User: The target is a TnsA endonuclease N-terminal domain-containing protein from unclassified Actinomycetota.

Target sequence: MKVKDKISQYRYKDINFAHDSEREFAKILDFYDIKWQYEPKTFPVEWSREGNLIVSFTPDFYLPDYGLFIELTTLNQKLVTKKNKKLKLLKELHPEINIKLFYKKDFQSLLFSKQINR

Starting minibinder: DKAKKAMIEAIKKAFKKAIKKGKPNPGFAYLFFLLALGEFKEFEDFDKEDFKEFKEEMVKLFEELGLDTDKIEKIYKKFLKEKFGEQ

Folding the sequences together gives this model.
């Protein structure tokens, strides 16, 4: 359980999402009958010389019917670069895992913002 | 009509490129189909027949790639109900 449960404003189906875009994505998946799990697994991706874990990565969603992890990301160039590095490390360590980056703005603006503005 | 067909072809090309960049995955393909529907939803000149043409082209593309197409029809049906307010 993440600290976000103490401060989250973005609740849906008894889950406190870290960002509204993640809550909106879950609603989109539900509307189109796509099963999902929110942050179900954290992957260690980098260790110190002493063997201590220093970087881990928790994809935002897992789609169990398709064996696919989804990471929602922003258009912020620096954050995308950092996530791309973590994804590269993850793919090197776990080449069997399917994971894709999706931009949060695209989902928020295209699928649900028009519905809300009506 | 030429602009609408060009948009459909551009989306098909983008889909093929996206598949080449990663491992083929049906979940990604369905999510891409959703994104493409959202792009056309913003195009005020697209009517039901235009969306049907796009859906049929994507079905053909999924079949060429060996992907299951049953979910496309379910997604499309729900999209039409949302876009046009039908039950």
């Amino acid at each position: 359980m993440k600290v976000k449960d103490k401060i989250s404003q973005y609740r849906y189906k008894d889950i406190n999402f870290a960002h509204d875009s993640e809550r909106e994505f879950a609603k989109i998946l539900d509307f189109y009958d796509i099963k999902w799990q929110y942050e179900p697994k954290t992957f260690p991706v980098e260790w110190s010389r002493e063997g201590n874990l220093i970087v881990s990565f928790t994809p935002d969603f897992y789609l169990p019917d398709y064996g696919l992890f989804i990471e929602l990301t922003t258009l912020n160039q620096k954050l995308v670069t950092k996530k791309n590095k973590k994804l590269k490390l993850l793919k090197e360590l776990h080449p069997e895992i399917n994971i894709k980056l999706f931009y949060k703005k695209d989902f928020q603006s295209l699928l649900f913002s028009k519905q809300i503005n009506r | 009509d030429k602009a609408k067909k060009a948009m459909i072809e551009a989306i098909k090309k983008a889909f093929k490129k996206a598949i080449k960049k990663g491992k083929p995955n049906p979940g990604f393909a369905y999510l891409f189909f959703l994104l493409a529907l959202g792009e056309f939803k913003e195009f005020e000149d697209f009517d039901k027949e235009d969306f049907k043409e796009f859906k049929e082209e994507m079905v053909k593309l999924f079949e060429e790639l060996g992907l299951d197409t049953d979910k496309i029809e379910k997604i499309y049906k729900k999209f039409l109900k949302e876009k046009f307010g039908e039950q």

All structures here are computer models, and the effects on binding are predicted from them rather than measured.

What does Phe28Leu do in the binder?

Advisor: Phe28Leu is predicted to weaken binding. Phe28, in the binder's second helix, rests against target Lys100 and Phe102. With leucine, the binder cannot be placed reliably, so its new contacts are unknown. The broad aromatic ring may cover this patch better than a smaller, branched side chain.

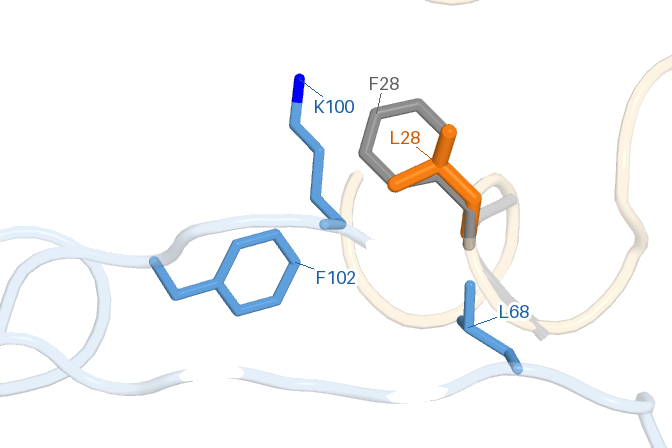
Phe28Leu near target Leu68, Lys100 and Phe102, with the old side chain gray, the new one orange and target residues blue. In every panel, a dashed line is a polar contact in that particular model; only those that persist from model to model count as bonds in the text.

User: What about Gly38Glu in the same helix?

Advisor: Predicted affinity increases. Glycine only grazes target Leu110, whereas glutamate lies against target Ile28 and Tyr32 and hydrogen-bonds to that tyrosine. The binder shifts, bringing its Phe32 against target Phe107 and its Leu35 against target Phe25. Glutamate plausibly suits the site by offering both a carbon stem for packing and a polar tip. This design becomes the baseline for further edits.

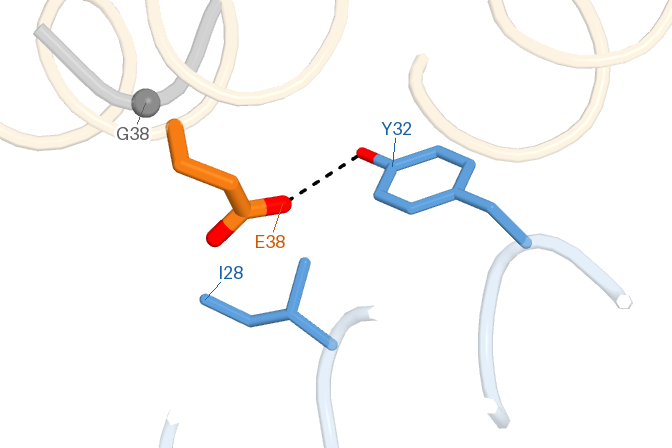
Gly38Glu with target Ile28 and Tyr32, the old binder overlaid on the new pose.

User: How does Leu35Met fare on that baseline?

Advisor: It is predicted to strengthen binding. Leucine at this second-helix position contacts target Phe25 and Phe102. Methionine keeps both and adds target Ile28 and Phe107, probably because its longer, flexible chain fits among these nonpolar groups. Binder Glu39 also gains a salt bridge to target Lys104. The edit is carried forward.

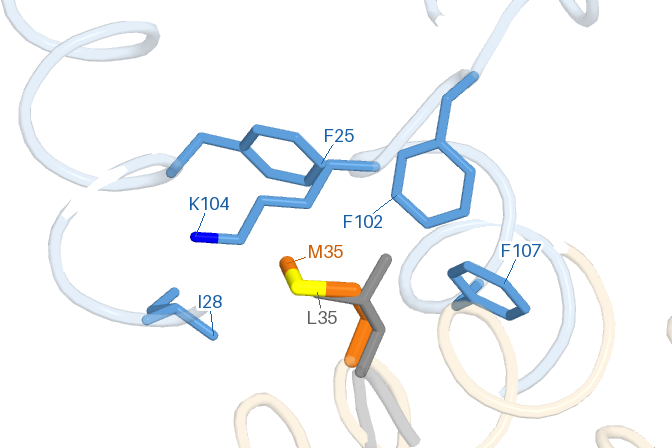
Leu35Met with target Phe25, Ile28, Phe102, Lys104 and Phe107.

User: And Phe43Thr?

Advisor: Predicted affinity is about the same, so the baseline stands. This loop phenylalanine only brushes target Gln115, and threonine has no consistent partner. The bridge from binder Glu39 to target Lys104 disappears, which suggests that it contributes little.

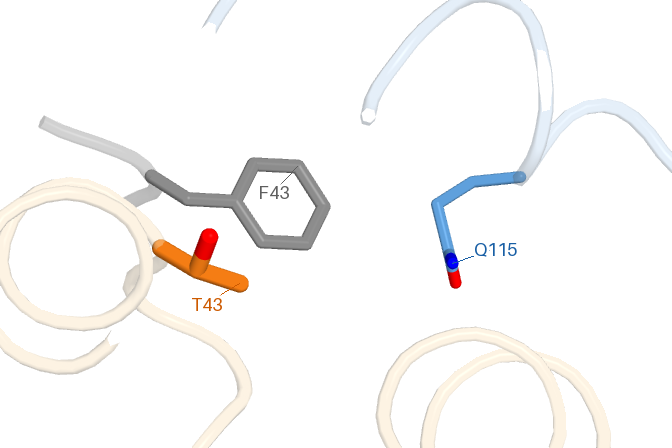
Phe43Thr with target Gln115.

User: What happens with Pro26Phe?

Advisor: Predicted affinity decreases, and proline stays. In the second helix it sits against target Tyr66, while phenylalanine finds no lasting contact. The backbones of binder Lys21 and Lys23 gain hydrogen bonds to target Lys100, and binder Asn25 meets target Asn98, but binder Leu31 loses target Phe102. The new contacts apparently fail to repay the lost packing.

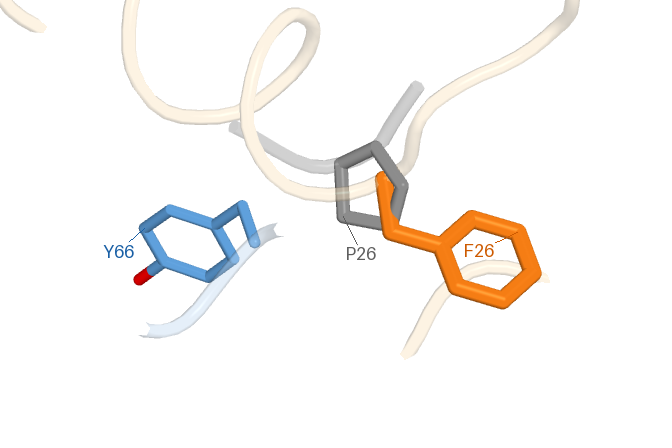
Pro26Phe with target Tyr66.

User: What does Phe79His do?

Advisor: This edit is predicted to weaken binding and is dropped. Phe79, in the binder's fourth helix, lightly touches target Phe31 and Tyr32. Histidine forms a hydrogen bond to that tyrosine, while binder Glu39 loses its salt bridge. A polar ring may suit these aromatic surroundings less well, even with a bonding partner.

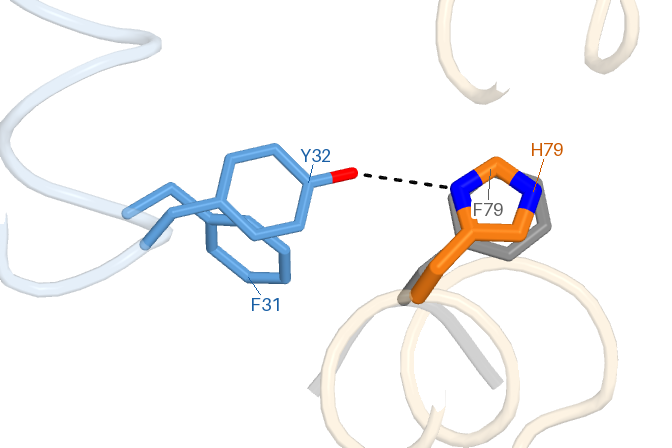
Phe79His with target Phe31 and Tyr32.

User: How about Glu82Pro, further along that helix?

Advisor: Predicted affinity hardly moves, and the baseline keeps glutamate. Both residues lie against target Phe31, so the negative charge seems dispensable. Proline often disrupts helices, but may be tolerated this near the end of the chain.

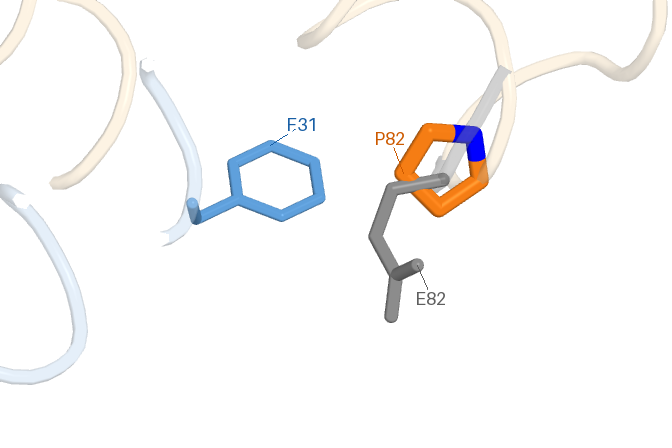
Glu82Pro with target Phe31.

User: What comes of Lys71Gly?

Advisor: Predicted affinity decreases, so lysine is retained. From the fourth helix, it hydrogen-bonds to the backbone of target Tyr32 and Asp33. Glycine has no side chain to do that and merely skims target Phe112 in a shifted pose. Binder Pro26, Glu39 and Phe40 lose their respective contacts with target Tyr66, Lys104 and Leu111, suggesting that the lysine helps position the whole binder.

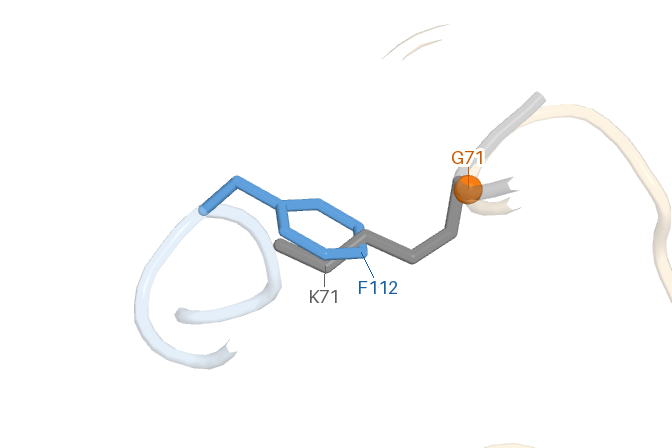
Lys71Gly with target Phe112, the old binder overlaid on the new pose.

User: And the design with Glu39Ser?

Advisor: Its predicted affinity is essentially unchanged, and the edit is not kept. This second-helix position gives up its salt bridge to target Lys104 for faint contact with target Phe107 and Leu111. Meanwhile, the backbone of binder Ala18 gains a hydrogen bond to target Lys100. Either the bridge matters little or the new bond offsets its loss.

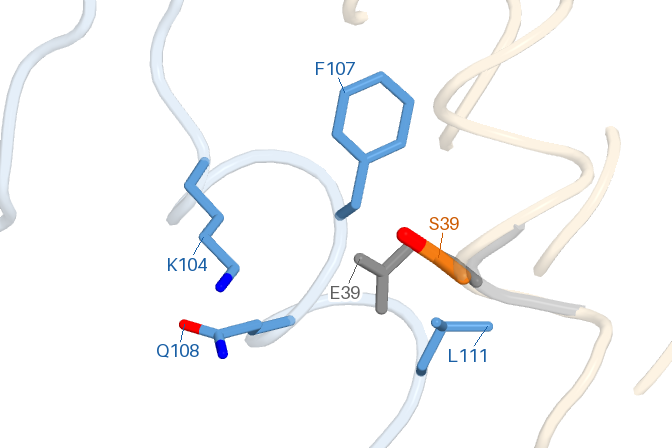
Glu39Ser with target Lys104, Phe107, Gln108 and Leu111.

User: What is the effect of Ala18Arg?

Advisor: Ala18Arg is predicted to strengthen binding. Alanine, in the first helix, scarcely reaches target Lys100. Arginine makes a backbone hydrogen bond to that residue, leans on target Tyr103 and forms a salt bridge with target Asp106. Its reach and positive charge probably explain the gain, which comes even though binder Lys78 loses its packing against target Tyr32. Arg18 joins Glu38 and Met35 in the baseline.

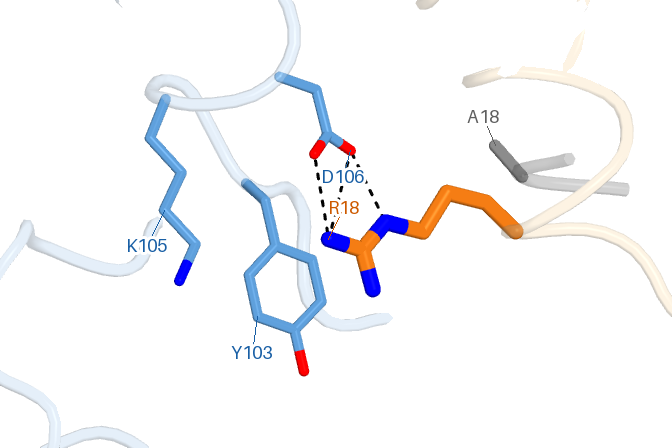
Ala18Arg with target Tyr103, Lys105 and Asp106.

User: How does Gly22Ala compare?

Advisor: Predicted affinity decreases sharply, so glycine stays. This loop residue has no stable target contact, while alanine meets target Asp65 with the binder docked differently. Glycine allows backbone angles that other residues disfavor, and the loop may need them, though the contacts alone do not establish this.

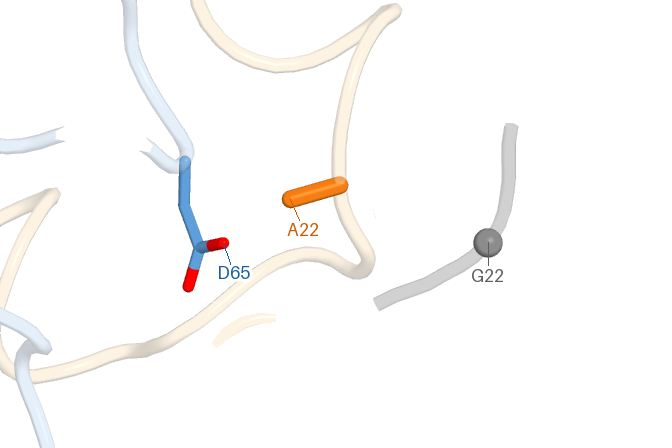
Gly22Ala with target Asp65, the old binder overlaid on the new pose.

User: What about Phe32Tyr in the binder's second helix?

Advisor: Predicted affinity stays about level, leaving the baseline as it is. Phenylalanine contacts target Phe107. Tyrosine keeps that contact, adds target Phe102 and Asp106, and hydrogen-bonds to the aspartate. Elsewhere, binder Phe28 gains target Ile70, binder Met7 and Ile11 move from target Leu111 to Leu110, and binder Phe40 loses target Leu111. The gains and losses may cancel.

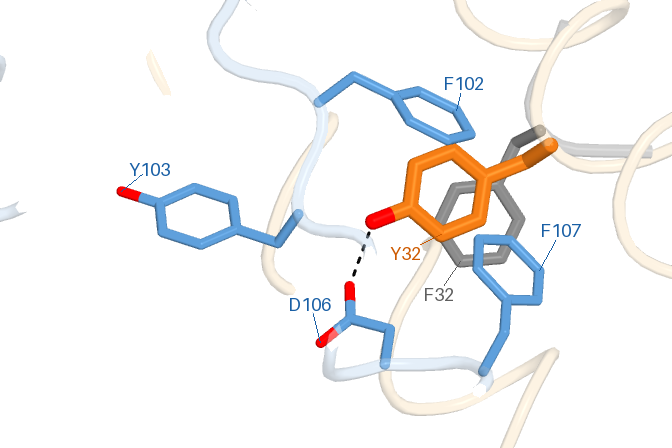
Phe32Tyr with target Phe102, Tyr103, Asp106 and Phe107.

User: And Ala36Gly?

Advisor: There is little change in predicted affinity, and alanine remains. Its methyl group projects from the second helix onto target Phe107, which glycine hardly reaches. Binder Ile11 also loses target Leu111. Neither contact appears decisive.

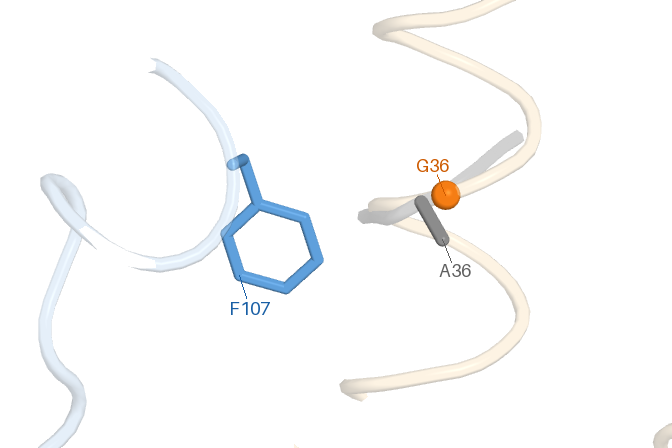
Ala36Gly with target Phe107.

User: What does Glu39Asp do?

Advisor: It is predicted to weaken binding greatly and is discarded. In the current baseline, binder Glu39 lies along target Phe107 and Leu111. Aspartate instead forms a salt bridge with target Lys100 in a different pose. Since serine is tolerated on the earlier baseline, shortening alone is an unlikely explanation. A charge held closer to the backbone may fit poorly beside this nonpolar patch.

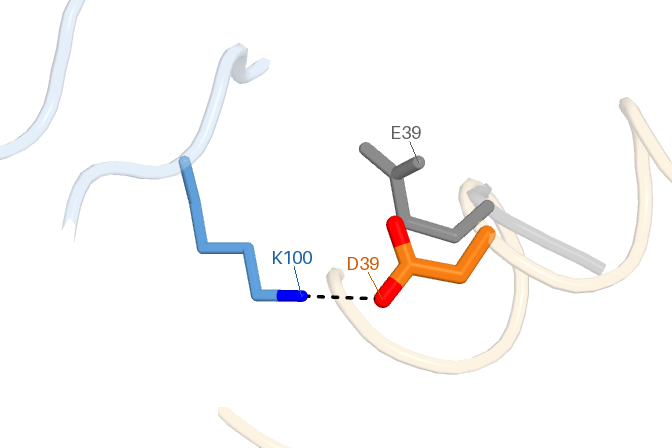
Glu39Asp with target Lys100, the old binder overlaid on the new pose.

User: How does Phe79Leu fare?

Advisor: Predicted affinity decreases steeply, so phenylalanine stays. In this baseline it rests on target Tyr32, whereas leucine only grazes target Lys105 and Asp106 in a rearranged complex. Together with the histidine design, this suggests that the position needs a side chain both aromatic and nonpolar.

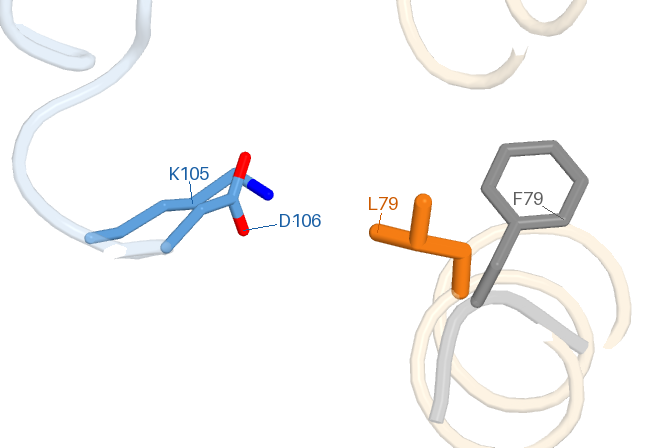
Phe79Leu with target Lys105 and Asp106, the old binder overlaid on the new pose.

User: What happens with Glu82Asp?

Advisor: The edit is predicted to weaken binding substantially and is left out. Glutamate's contact with target Phe31 is lost, aspartate has no steady partner, and the binder sits differently. Proline preserves both that contact and predicted affinity, so a carbon surface against the ring may matter more than charge.

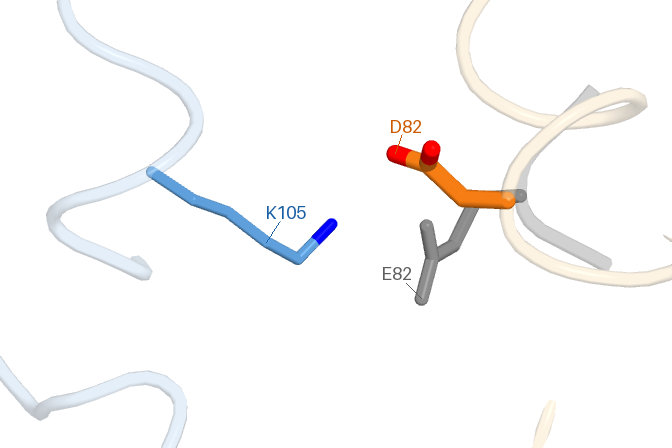
Glu82Asp with target Lys105, the old binder overlaid on the new pose.

User: What about Leu31Lys in the binder?

Advisor: Predicted affinity decreases by a large margin, and leucine is kept. From the second helix, it nestles among target Phe25, Ile70 and Phe102. The lysine design has no trustworthy placement from which to read contacts. The likely cost is burying a charge in a hydrophobic patch.

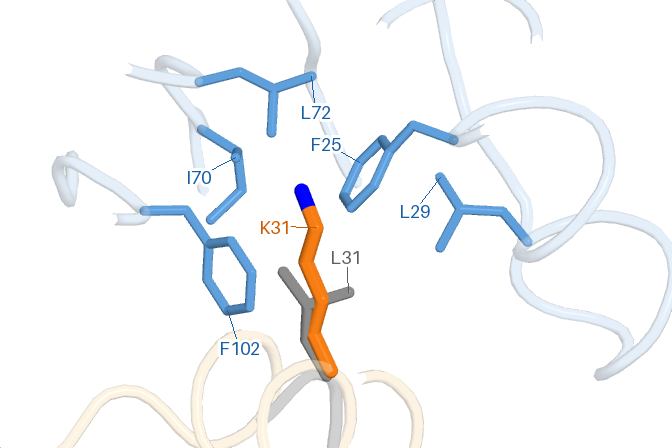
Leu31Lys with target Phe25, Leu29, Ile70, Leu72 and Phe102, the variant overlaid on the earlier design's pose.

User: And Phe43Lys?

Advisor: Predicted affinity is much the same, so the baseline holds. Binder Phe43 now contacts target Leu111 and Gln115, while lysine only brushes the latter. Binder Lys78 also regains target Tyr32. As with threonine, this loop position seems tolerant.

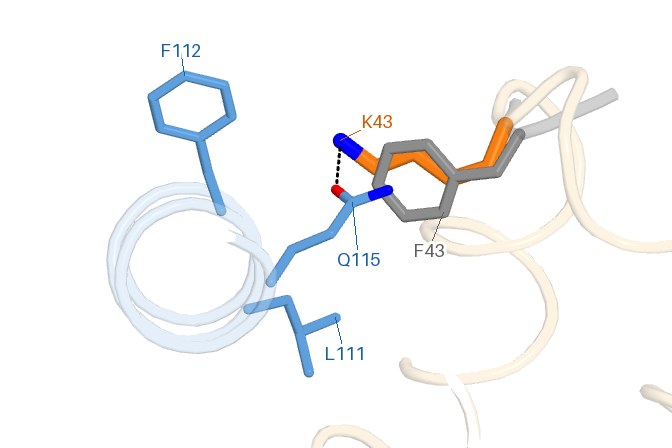
Phe43Lys with target Leu111, Phe112 and Gln115.

User: Which design is best overall, and what does this target want from a binder?

Advisor: The best is Ala18Arg + Leu35Met + Gly38Glu, with a large increase in predicted affinity over the start and a confidently modelled interface.

Final sequence: DKAKKAMIEAIKKAFKKRIKKGKPNPGFAYLFFLMALEEFKEFEDFDKEDFKEFKEEMVKLFEELGLDTDKIEKIYKKFLKEKFGEQ

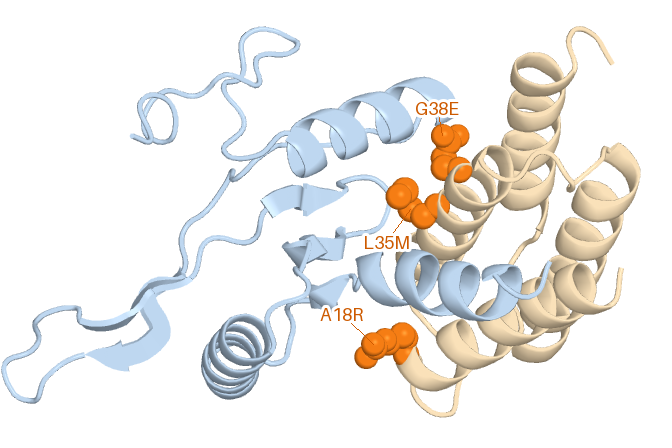
The whole final complex, with the target pale blue, the binder pale orange and side chains that differ from the start as orange spheres.

The predictions favor a second helix that covers the target's hydrophobic face, formed by Phe25, Ile28, Ile70, Phe102 and Phe107. On the binder, that means an aromatic ring at 28, a nonpolar side chain at 31 and a long, flexible methionine at 35.

Around this core, they favor long polar side chains with specific partners: binder Arg18 with target Asp106, binder Glu38 with target Tyr32, and binder Lys71 with the backbone of target Tyr32 and Asp33. The fourth helix also does best with phenylalanine at 79 against target Tyr32 and a residue at 82 that keeps contact with target Phe31.

Binder positions 32, 36 and 43 tolerate the edits tried. The predictions argue against putting a charge at 31, replacing Gly22 with alanine or Pro26 with phenylalanine, stripping the side chain from 71, or shortening glutamate to aspartate at 39 or 82. They favor keeping the existing packing, since an added hydrogen bond or salt bridge does not reliably increase predicted affinity.